The target is an F5/8 type C domain-containing protein from Terriglobia.

Target sequence: MAPLFLLPESVVRSNGASAASEVESGWRSAQLTLGITEIVEQESLDLVLEGSTDGTTWLHPPLAAFPQKFYAGTTALLFELPPDPPVRFLRVRWAVNRWGRGSLEPRFGIYVVLEPIA

Starting nanobody (VHH), numbered sequentially along the chain: QVQLVESGGGLVQPGGSLRLSCAASGFTSGGYSVAWFRQAPGKEREGVSWLPSDGGSATYVDSVKDRFTISRHNANNTVYLQMNMLKPEDTAIYYCAARTQPGVSKDEEFWFYWGQGTQVTVSS

Modelled complex:
């Protein structure tokens, strides 16, 4: 299966979510890669992967969650789709956390890639 | 299954104290960050205190600094919020929340497990 960008490289300055991506059936395991290409230090980023059966209602808890990030770099994690309900759509959702010590204009350059394994 | 259950709320006079408890089950011991949120009548829910899983320091919203203390006892999987010098504006439903990632977030949407809440009322 070809890699899918759940989020093409973007600059994010506040909380948000990617558009929903419809995914092919036939896989259960995947690698999810978060690339952070630019960052204002002393702020933090939380990013999670959410699944949906219909593209509009998102399942809880998220399918995967990255460790909280403070620095540029690339992180990968592995996850499995739940056997039920059948996930047809994926998105990423993020928070840019401010703790009163960082830049007044926080900024993260990020991308997220999904690579099904089997 | 993951579950959080708050207790210890009640009616208290201004200047009084309460200790809230949050019993956590279904988590790996020590493997979750915790927070307290509260919702006052007619207001949006707000964060009160946060305690990361990785041994980092607790943090507090400014309005409760030096009056509230968050703590946890990993042996019992129980989280506490000691509330001293209570004021009428502390009246709210208090919620315990948890997440399995290290670190904390002020955004309630990045807390994925929640208790039912416990009422705290501060009045004469």
């Amino acid at each position: 299966m070809a890699p899918l960008f759940l989020l093409p490289e973007s600059v994010v300055r506040s909380n948000g979510a990617s558009a929903a991506s419809e995914v092919e059936s036939g896989w259960r395991s995947a690698q999810l890669t978060l690339g952070i290409t630019e960052i204002v230090e002393q702020e933090s980023l939380d990013l999670v992967l959410e699944g949906s059966t219909d593209g509009t209602t998102w399942l809880h808890p998220p399918l995967a969650a990255f460790p909280q990030k403070f620095y540029a770099g690339t992180t990968a994690l592995l996850f499995e789709l739940p056997p039920d309900p059948p996930v047809r759509f994926l998105r990423v959702r993020w928070a840019v956390n401010r703790w009163g010590r960082g830049s007044l204009e926080p900024r993260f350059g990020i991308y997220v890639v999904l690579e099904p394994i089997a | 299954q993951v579950q959080l259950v708050e207790s210890g709320g009640g009616l208290v006079q201004p200047g009084g104290s309460l200790r809230l408890s949050c019993a956590a089950s279904g988590f790996t011991s020590g493997g979750y960050s915790v927070a307290w949120f509260r919702q006052a009548p007619g207001k949006e829910r707000e964060g009160v205190s946060w305690l990361p899983s990785d041994g980092g320091s607790a943090t507090y919203v400014d309005s409760v600094k030096d009056r509230f203390t968050i703590s946890r006892h990993n042996a019992n999987n129980t989280v506490y919020l000691q509330m001293n010098m209570l004021k009428p504006e502390d009246t709210a439903i208090y919620y315990c929340a948890a997440r399995t990632q290290p670190g904390v977030s002020k955004d309630e949407e990045f807390w994925f497990y929640w208790g039912q809440g416990t009422q705290v009322t501060v009045s004469s």

All structures and effects on binding here are computed rather than measured, so they may be mistaken.

## Mutant 1: P102Y

With P102Y in the binder's CDR3 loop, predicted affinity increases over the starting design. The proline only grazes target Q68, whereas Y102 makes a backbone-to-backbone hydrogen bond with it and rests against target F70. Binder Q101 also gains packing on target F66 and P67, and binder F112 on target A65. Replacing proline frees a backbone NH and here adds an aromatic ring, and both plausibly help. This mutant becomes the incumbent.

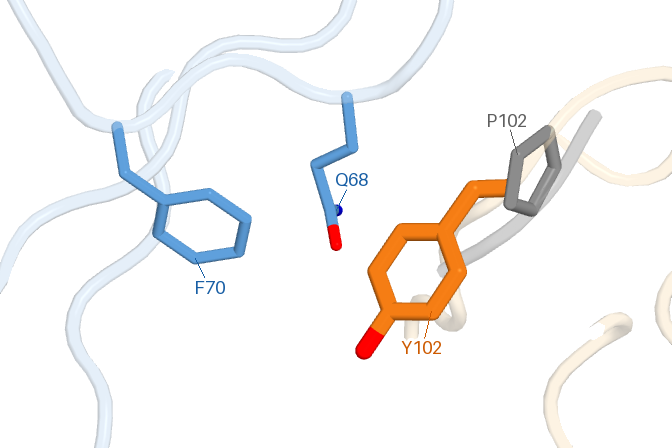
P102Y beside target Q68 and F70, with the old side chain in gray, the new one in orange and target residues in blue. Only one of the repeated predictions is pictured each time, with dashes for its possible hydrogen bonds; the text counts only contacts that most of the models share.

## Mutant 2: F110Q

F110Q underperforms the incumbent in silico by a wide margin. Binder F110 lies across target strand residues D46, V48, R93, W94 and A95, and with glutamine there the complex cannot be modelled reliably. In this version of the loop, a smaller, polar side chain seems unable to stand in for the ring. The incumbent stays.

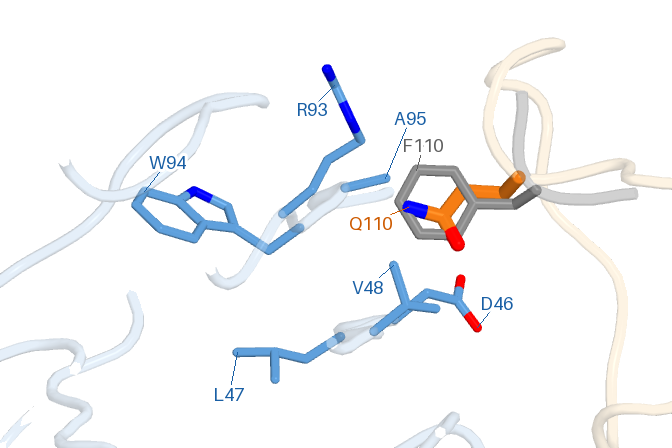
F110Q with target D46, V48, R93, W94 and A95.

## Mutant 3: Q101E

The Q101E mutant is a poorer predicted binder and is set aside. Binder Q101 lies against target A65, F66 and P67, but glutamate keeps only A65, and binder F112 loses its own contact with that alanine. The two side chains are similar in size, so the likely problem is a negative charge on a largely nonpolar stretch.

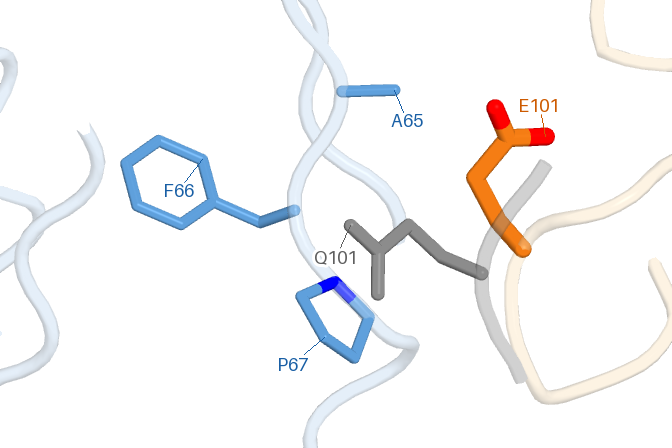
Q101E alongside target A65, F66 and P67.

## Mutant 4: E109Y

E109Y is inferior to the incumbent by the score. Binder E109 has a salt bridge and a backbone hydrogen bond with target R93, which tyrosine trades for a hydrogen bond to target E50 and packing on E50 and R93. Binder F112 gains target H60 but loses A65, while binder Q101 comes off target F66 and P67. The new contacts apparently do not repay these losses, and the swap is dropped.

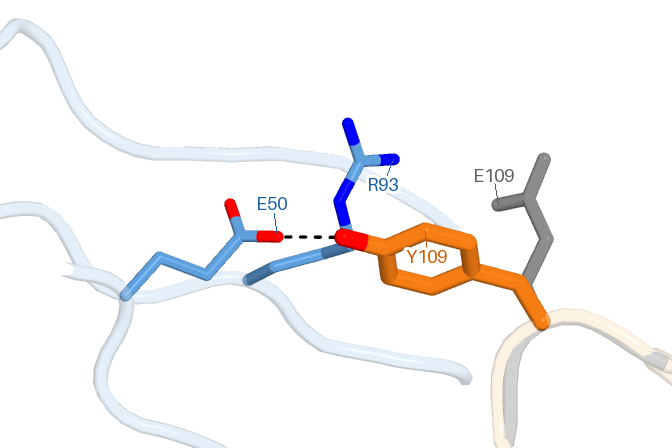
E109Y near target E50 and R93.

## Mutant 5: G103S

The G103S mutant is expected to be a much stronger binder and takes over as incumbent. Its local contacts explain little: glycine brushes target Q68, and serine only brushes target D46 and Q68. Elsewhere, binder R99 gains a hydrogen bond to the backbone of target F66, and binder S105 gains one to target D46. Serine is less flexible than glycine and may settle CDR3 into a shape that positions these neighbours better.

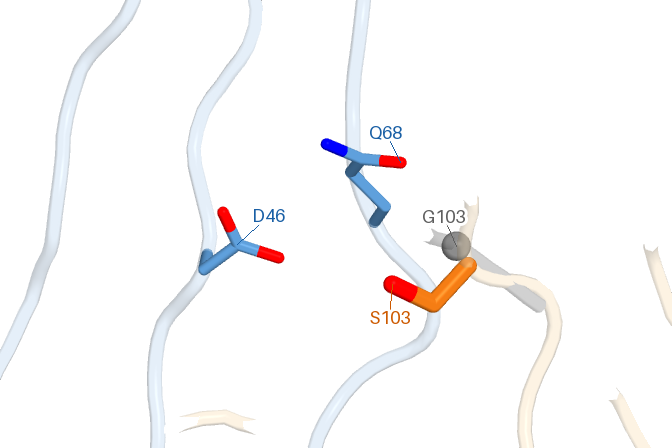
G103S next to target D46 and Q68.

## Mutant 6: V104I

V104I leaves predicted affinity essentially unchanged. Both residues make a backbone hydrogen bond to target Q68, and the larger isoleucine also reaches target F70 and W99. This extra hydrophobic contact brings no clear benefit, so the incumbent keeps its valine.

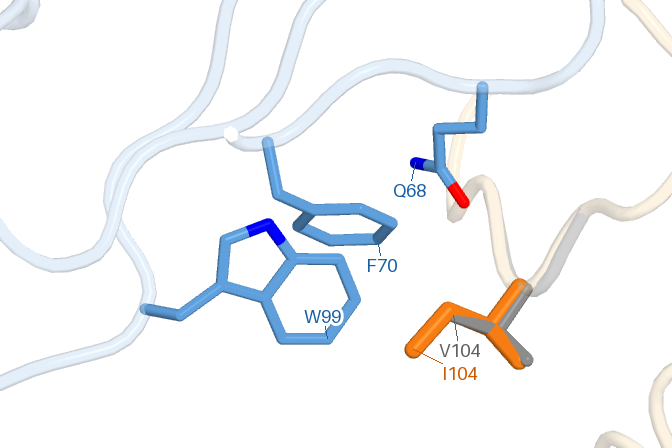
V104I with target Q68, F70 and W99.

## Mutant 7: Y102H

With Y102H, predicted affinity decreases. The main-chain hydrogen bond with target Q68 survives, but packing on target F70 is lost. Binder K106 picks up contact with target W99, and binder F112 a backbone hydrogen bond to target H60, without making up the difference. The smaller, more polar histidine ring is probably a less suitable partner for F70, and tyrosine stays.

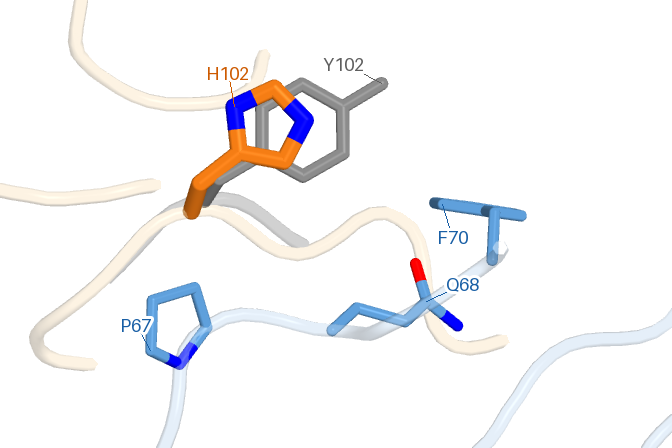
Y102H beside target P67, Q68 and F70.

## Mutant 8: S105E

S105E gives a far poorer predicted binder and is discarded. In the incumbent, binder S105 donates a hydrogen bond to target D46, while the mutant has no trustworthy bound arrangement to inspect. Glutamate would put a longer, negatively charged side chain beside that aspartate, so repulsion or crowding is a reasonable guess.

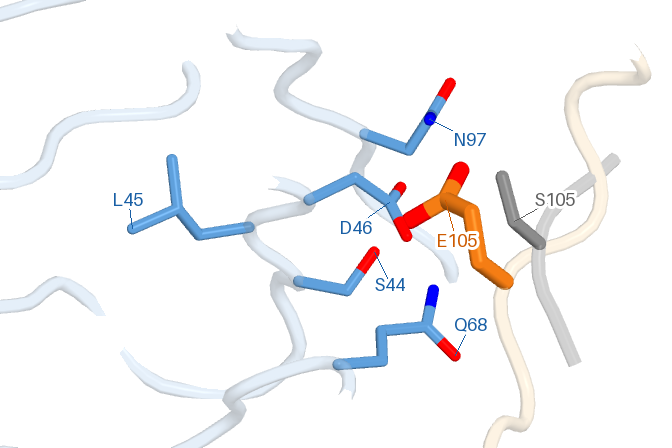
S105E laid onto the incumbent's pose, with target S44, L45, D46, Q68 and N97.

## Mutant 9: F110Y

F110Y performs about as well as the incumbent in silico. Tyrosine still covers target D46, V48, W94 and A95, and it forms hydrogen bonds to target R93 and the backbone of W94 and A95. The cost of taking its hydroxyl out of water may cancel what those bonds provide. The swap is not adopted.

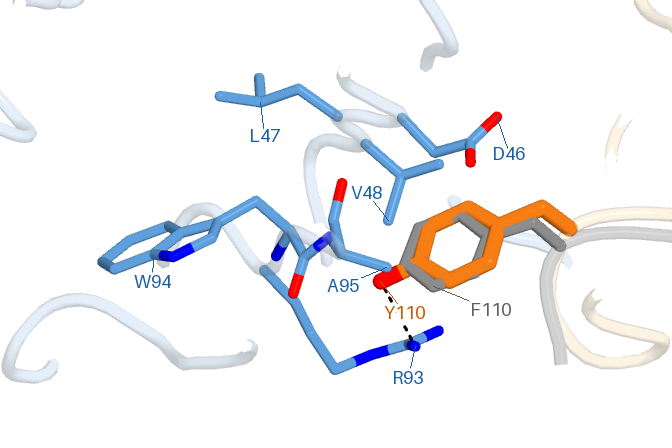
F110Y among target D46, V48, R93, W94 and A95.

## Mutant 10: Y102I

Y102I is far inferior by the score. Like histidine, isoleucine keeps the backbone pairing with target Q68 and loses target F70, while binder K106 gains contact with target W99. The series suggests that a large aromatic ring matters here beyond the backbone bond. The contacts do not fully explain the size of this drop, though a beta-branched side chain may also fit the loop poorly. Y102 is retained.

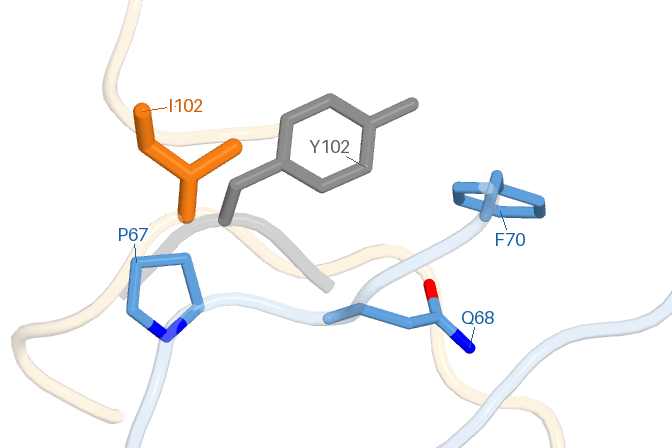
Y102I with target P67, Q68 and F70.

## Mutant 11: F112M

Predicted affinity decreases sharply with F112M. Binder F112 sits on a nonpolar patch formed by target V48, P62 and A65. Methionine keeps P62 and adds target P61 and a backbone hydrogen bond to H60, but leaves V48 and A65. Binder Q101 also loses target A65. A flexible chain seems to fill this patch less well than a flat ring, and the incumbent stands.

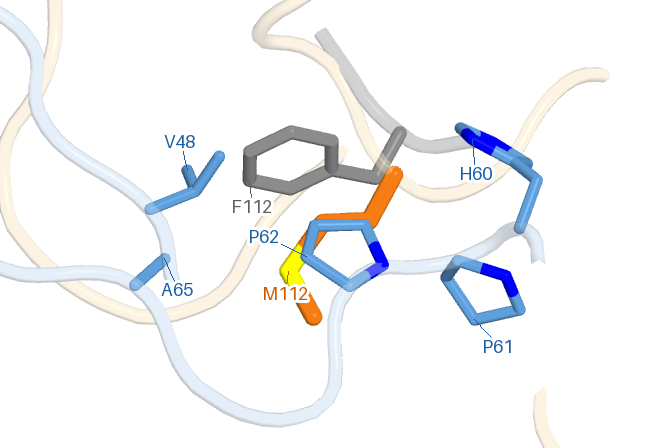
F112M against target V48, H60, P61, P62 and A65.

## Mutant 12: V104I, K106R, E109D, F110Q

Together, V104I, K106R, E109D and F110Q outperform the incumbent in silico, and all four are carried forward. Binder K106 has no persistent contact, whereas R106 lies against target W99, makes a backbone hydrogen bond to target N97 and bonds to the backbone of target R98. Binder I104 keeps its bond to target Q68 and also meets W99. Binder D109 has a backbone hydrogen bond to target R93 in place of the salt bridge, and binder Q110 retains only target D46 and A95 from the ring's footprint.

Elsewhere in the binder, S103 takes over from S105 in bonding to target D46, Y102 adds packing on target Q68, and F112 gains a backbone hydrogen bond to target H60. On earlier incumbents, V104I alone is neutral and F110Q alone is very damaging. The added contacts around target W99 may make the ring dispensable, but no single swap can be credited.

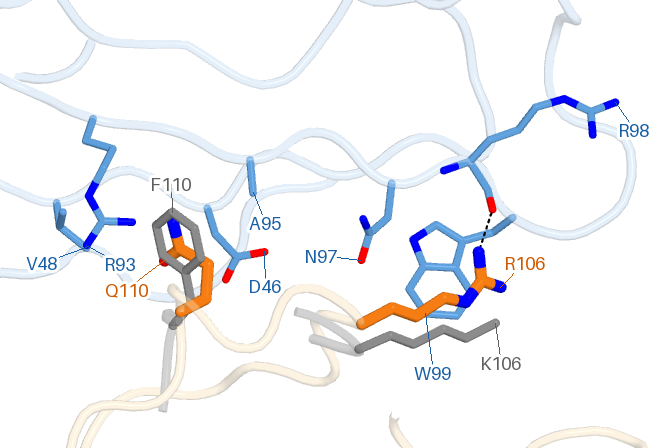
F110Q and K106R with target D46, V48, R93, A95, N97, R98 and W99.

## Mutant 13: R99K

The R99K mutant is expected to be a much weaker binder than the new incumbent. Binder R99 forms both a salt bridge with target D46 and a hydrogen bond to the backbone of target F66, and with lysine the nanobody's placement becomes uncertain. Lysine preserves the charge, so arginine's reach and its several hydrogen-bond donors are probably what link the two sites. Arginine stays.

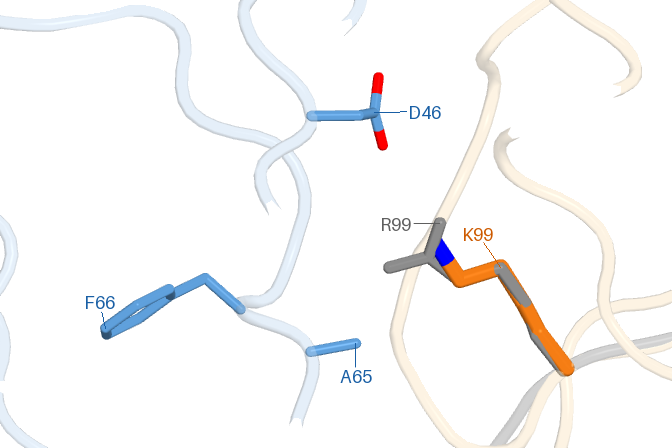
R99K superimposed on the incumbent's pose, near target D46, A65 and F66.

## Mutant 14: Q101H, S105R, R106Q, D109E

The combination of Q101H, S105R, R106Q and D109E badly underperforms in silico and is not kept. In the incumbent, binder Q101 rests on target F66 and P67, and binder S105 skims target D46, Q68, A95 and N97. Binder R106 engages target N97, R98 and W99, and binder D109 bonds to target R93. No dependable complex emerges for the mutant. Losing the arginine at 106 or crowding one into 105 could be responsible, but the effects cannot be separated.

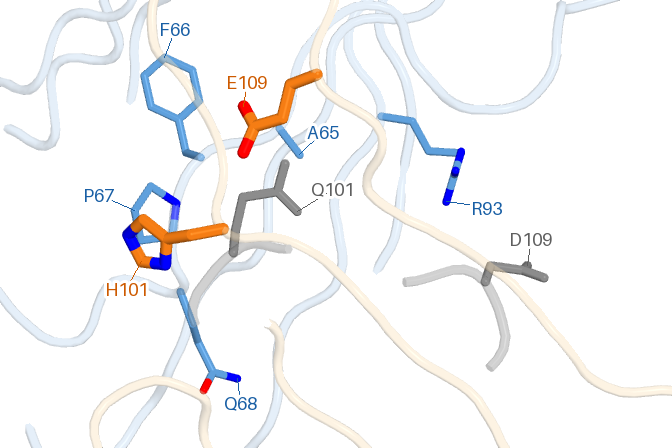
Q101H and D109E laid onto the incumbent's pose, with target A65, F66, P67, Q68 and R93.

## Mutant 15: D107P

D107P brings a large decrease in predicted affinity. Binder D107 hydrogen bonds to target N15 and N97 and touches target A95, while the proline version finds no convincing position on the target. Proline's side chain cannot make those bonds and it constrains the backbone, either of which could unsettle CDR3. The incumbent is unchanged.

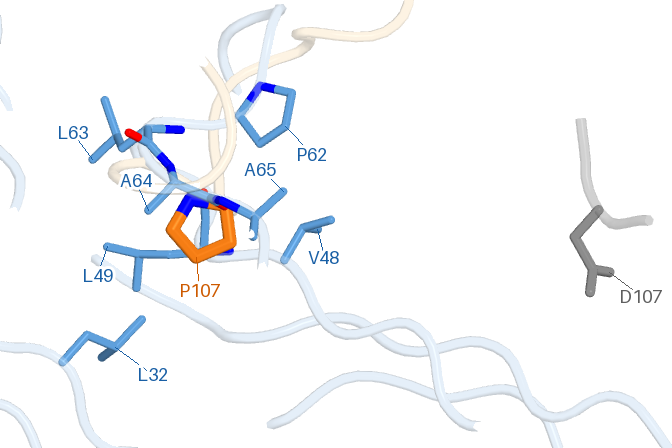
D107P overlaid on the incumbent's pose, with target L32, V48, L49, P62, L63, A64 and A65 drawn.

## Mutant 16: R99K, S105K, D109A, F112M

With R99K, S105K, D109A and F112M, the mutant is far inferior by the score and is rejected. The swaps alter binder R99, which links target D46 and F66, and binder F112, which covers target V48, P62 and A65. They also change the lightly engaged binder S105, and binder D109 beside target R93. The modelled complex is too uncertain to give new contacts. R99K and F112M are each very costly alone and are likely contributors, while the role of the other two is unresolved.

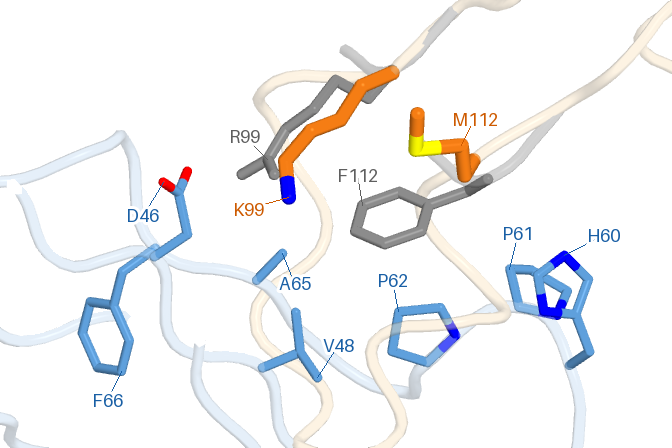
F112M and R99K placed on the incumbent's pose, with target D46, V48, H60, P61, P62, A65 and F66.

## The resulting design

The best design overall is mutant 12, a far better predicted binder than the start, with a confidently modelled interface. It carries P102Y, G103S, V104I, K106R, E109D and F110Q.

Final sequence: QVQLVESGGGLVQPGGSLRLSCAASGFTSGGYSVAWFRQAPGKEREGVSWLPSDGGSATYVDSVKDRFTISRHNANNTVYLQMNMLKPEDTAIYYCAARTQYSISRDEDQWFYWGQGTQVTVSS

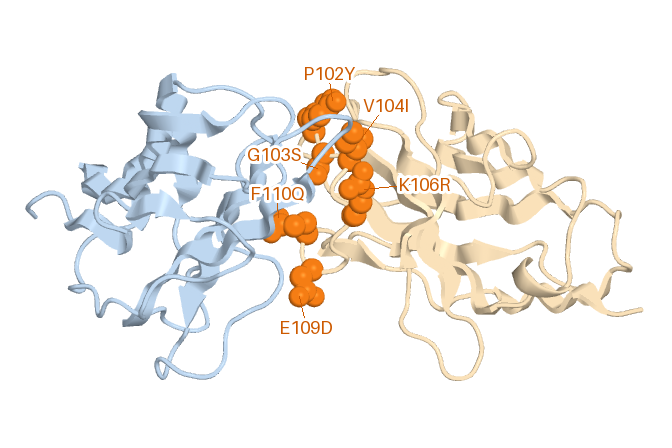
The whole final complex, with the target in pale blue, the binder in pale orange and the side chains that differ from the start as orange spheres.

## What this target wants

CDR3 carries the modelled interface. The predictions favor arginine at binder position 99, spanning target D46 and the F66 backbone, and aspartate at 107, facing target N15 and N97. They also favor two aromatic binder residues, Y102 on target F70 and F112 on target V48, P62 and A65. Neutral glutamine suits binder position 101, and small serines suit 103 and 105 near target D46. Binder Y113 rests on target P61 but is untested.

Binder I104 and R106, both against target W99, are favored as a set with D109 and Q110. Outside that set, the predictions prefer phenylalanine or tyrosine at 110, and glutamate over tyrosine at 109. In the binder they argue against lysine at 99, glutamate at 101 or 105, histidine or isoleucine at 102, proline at 107 and methionine at 112.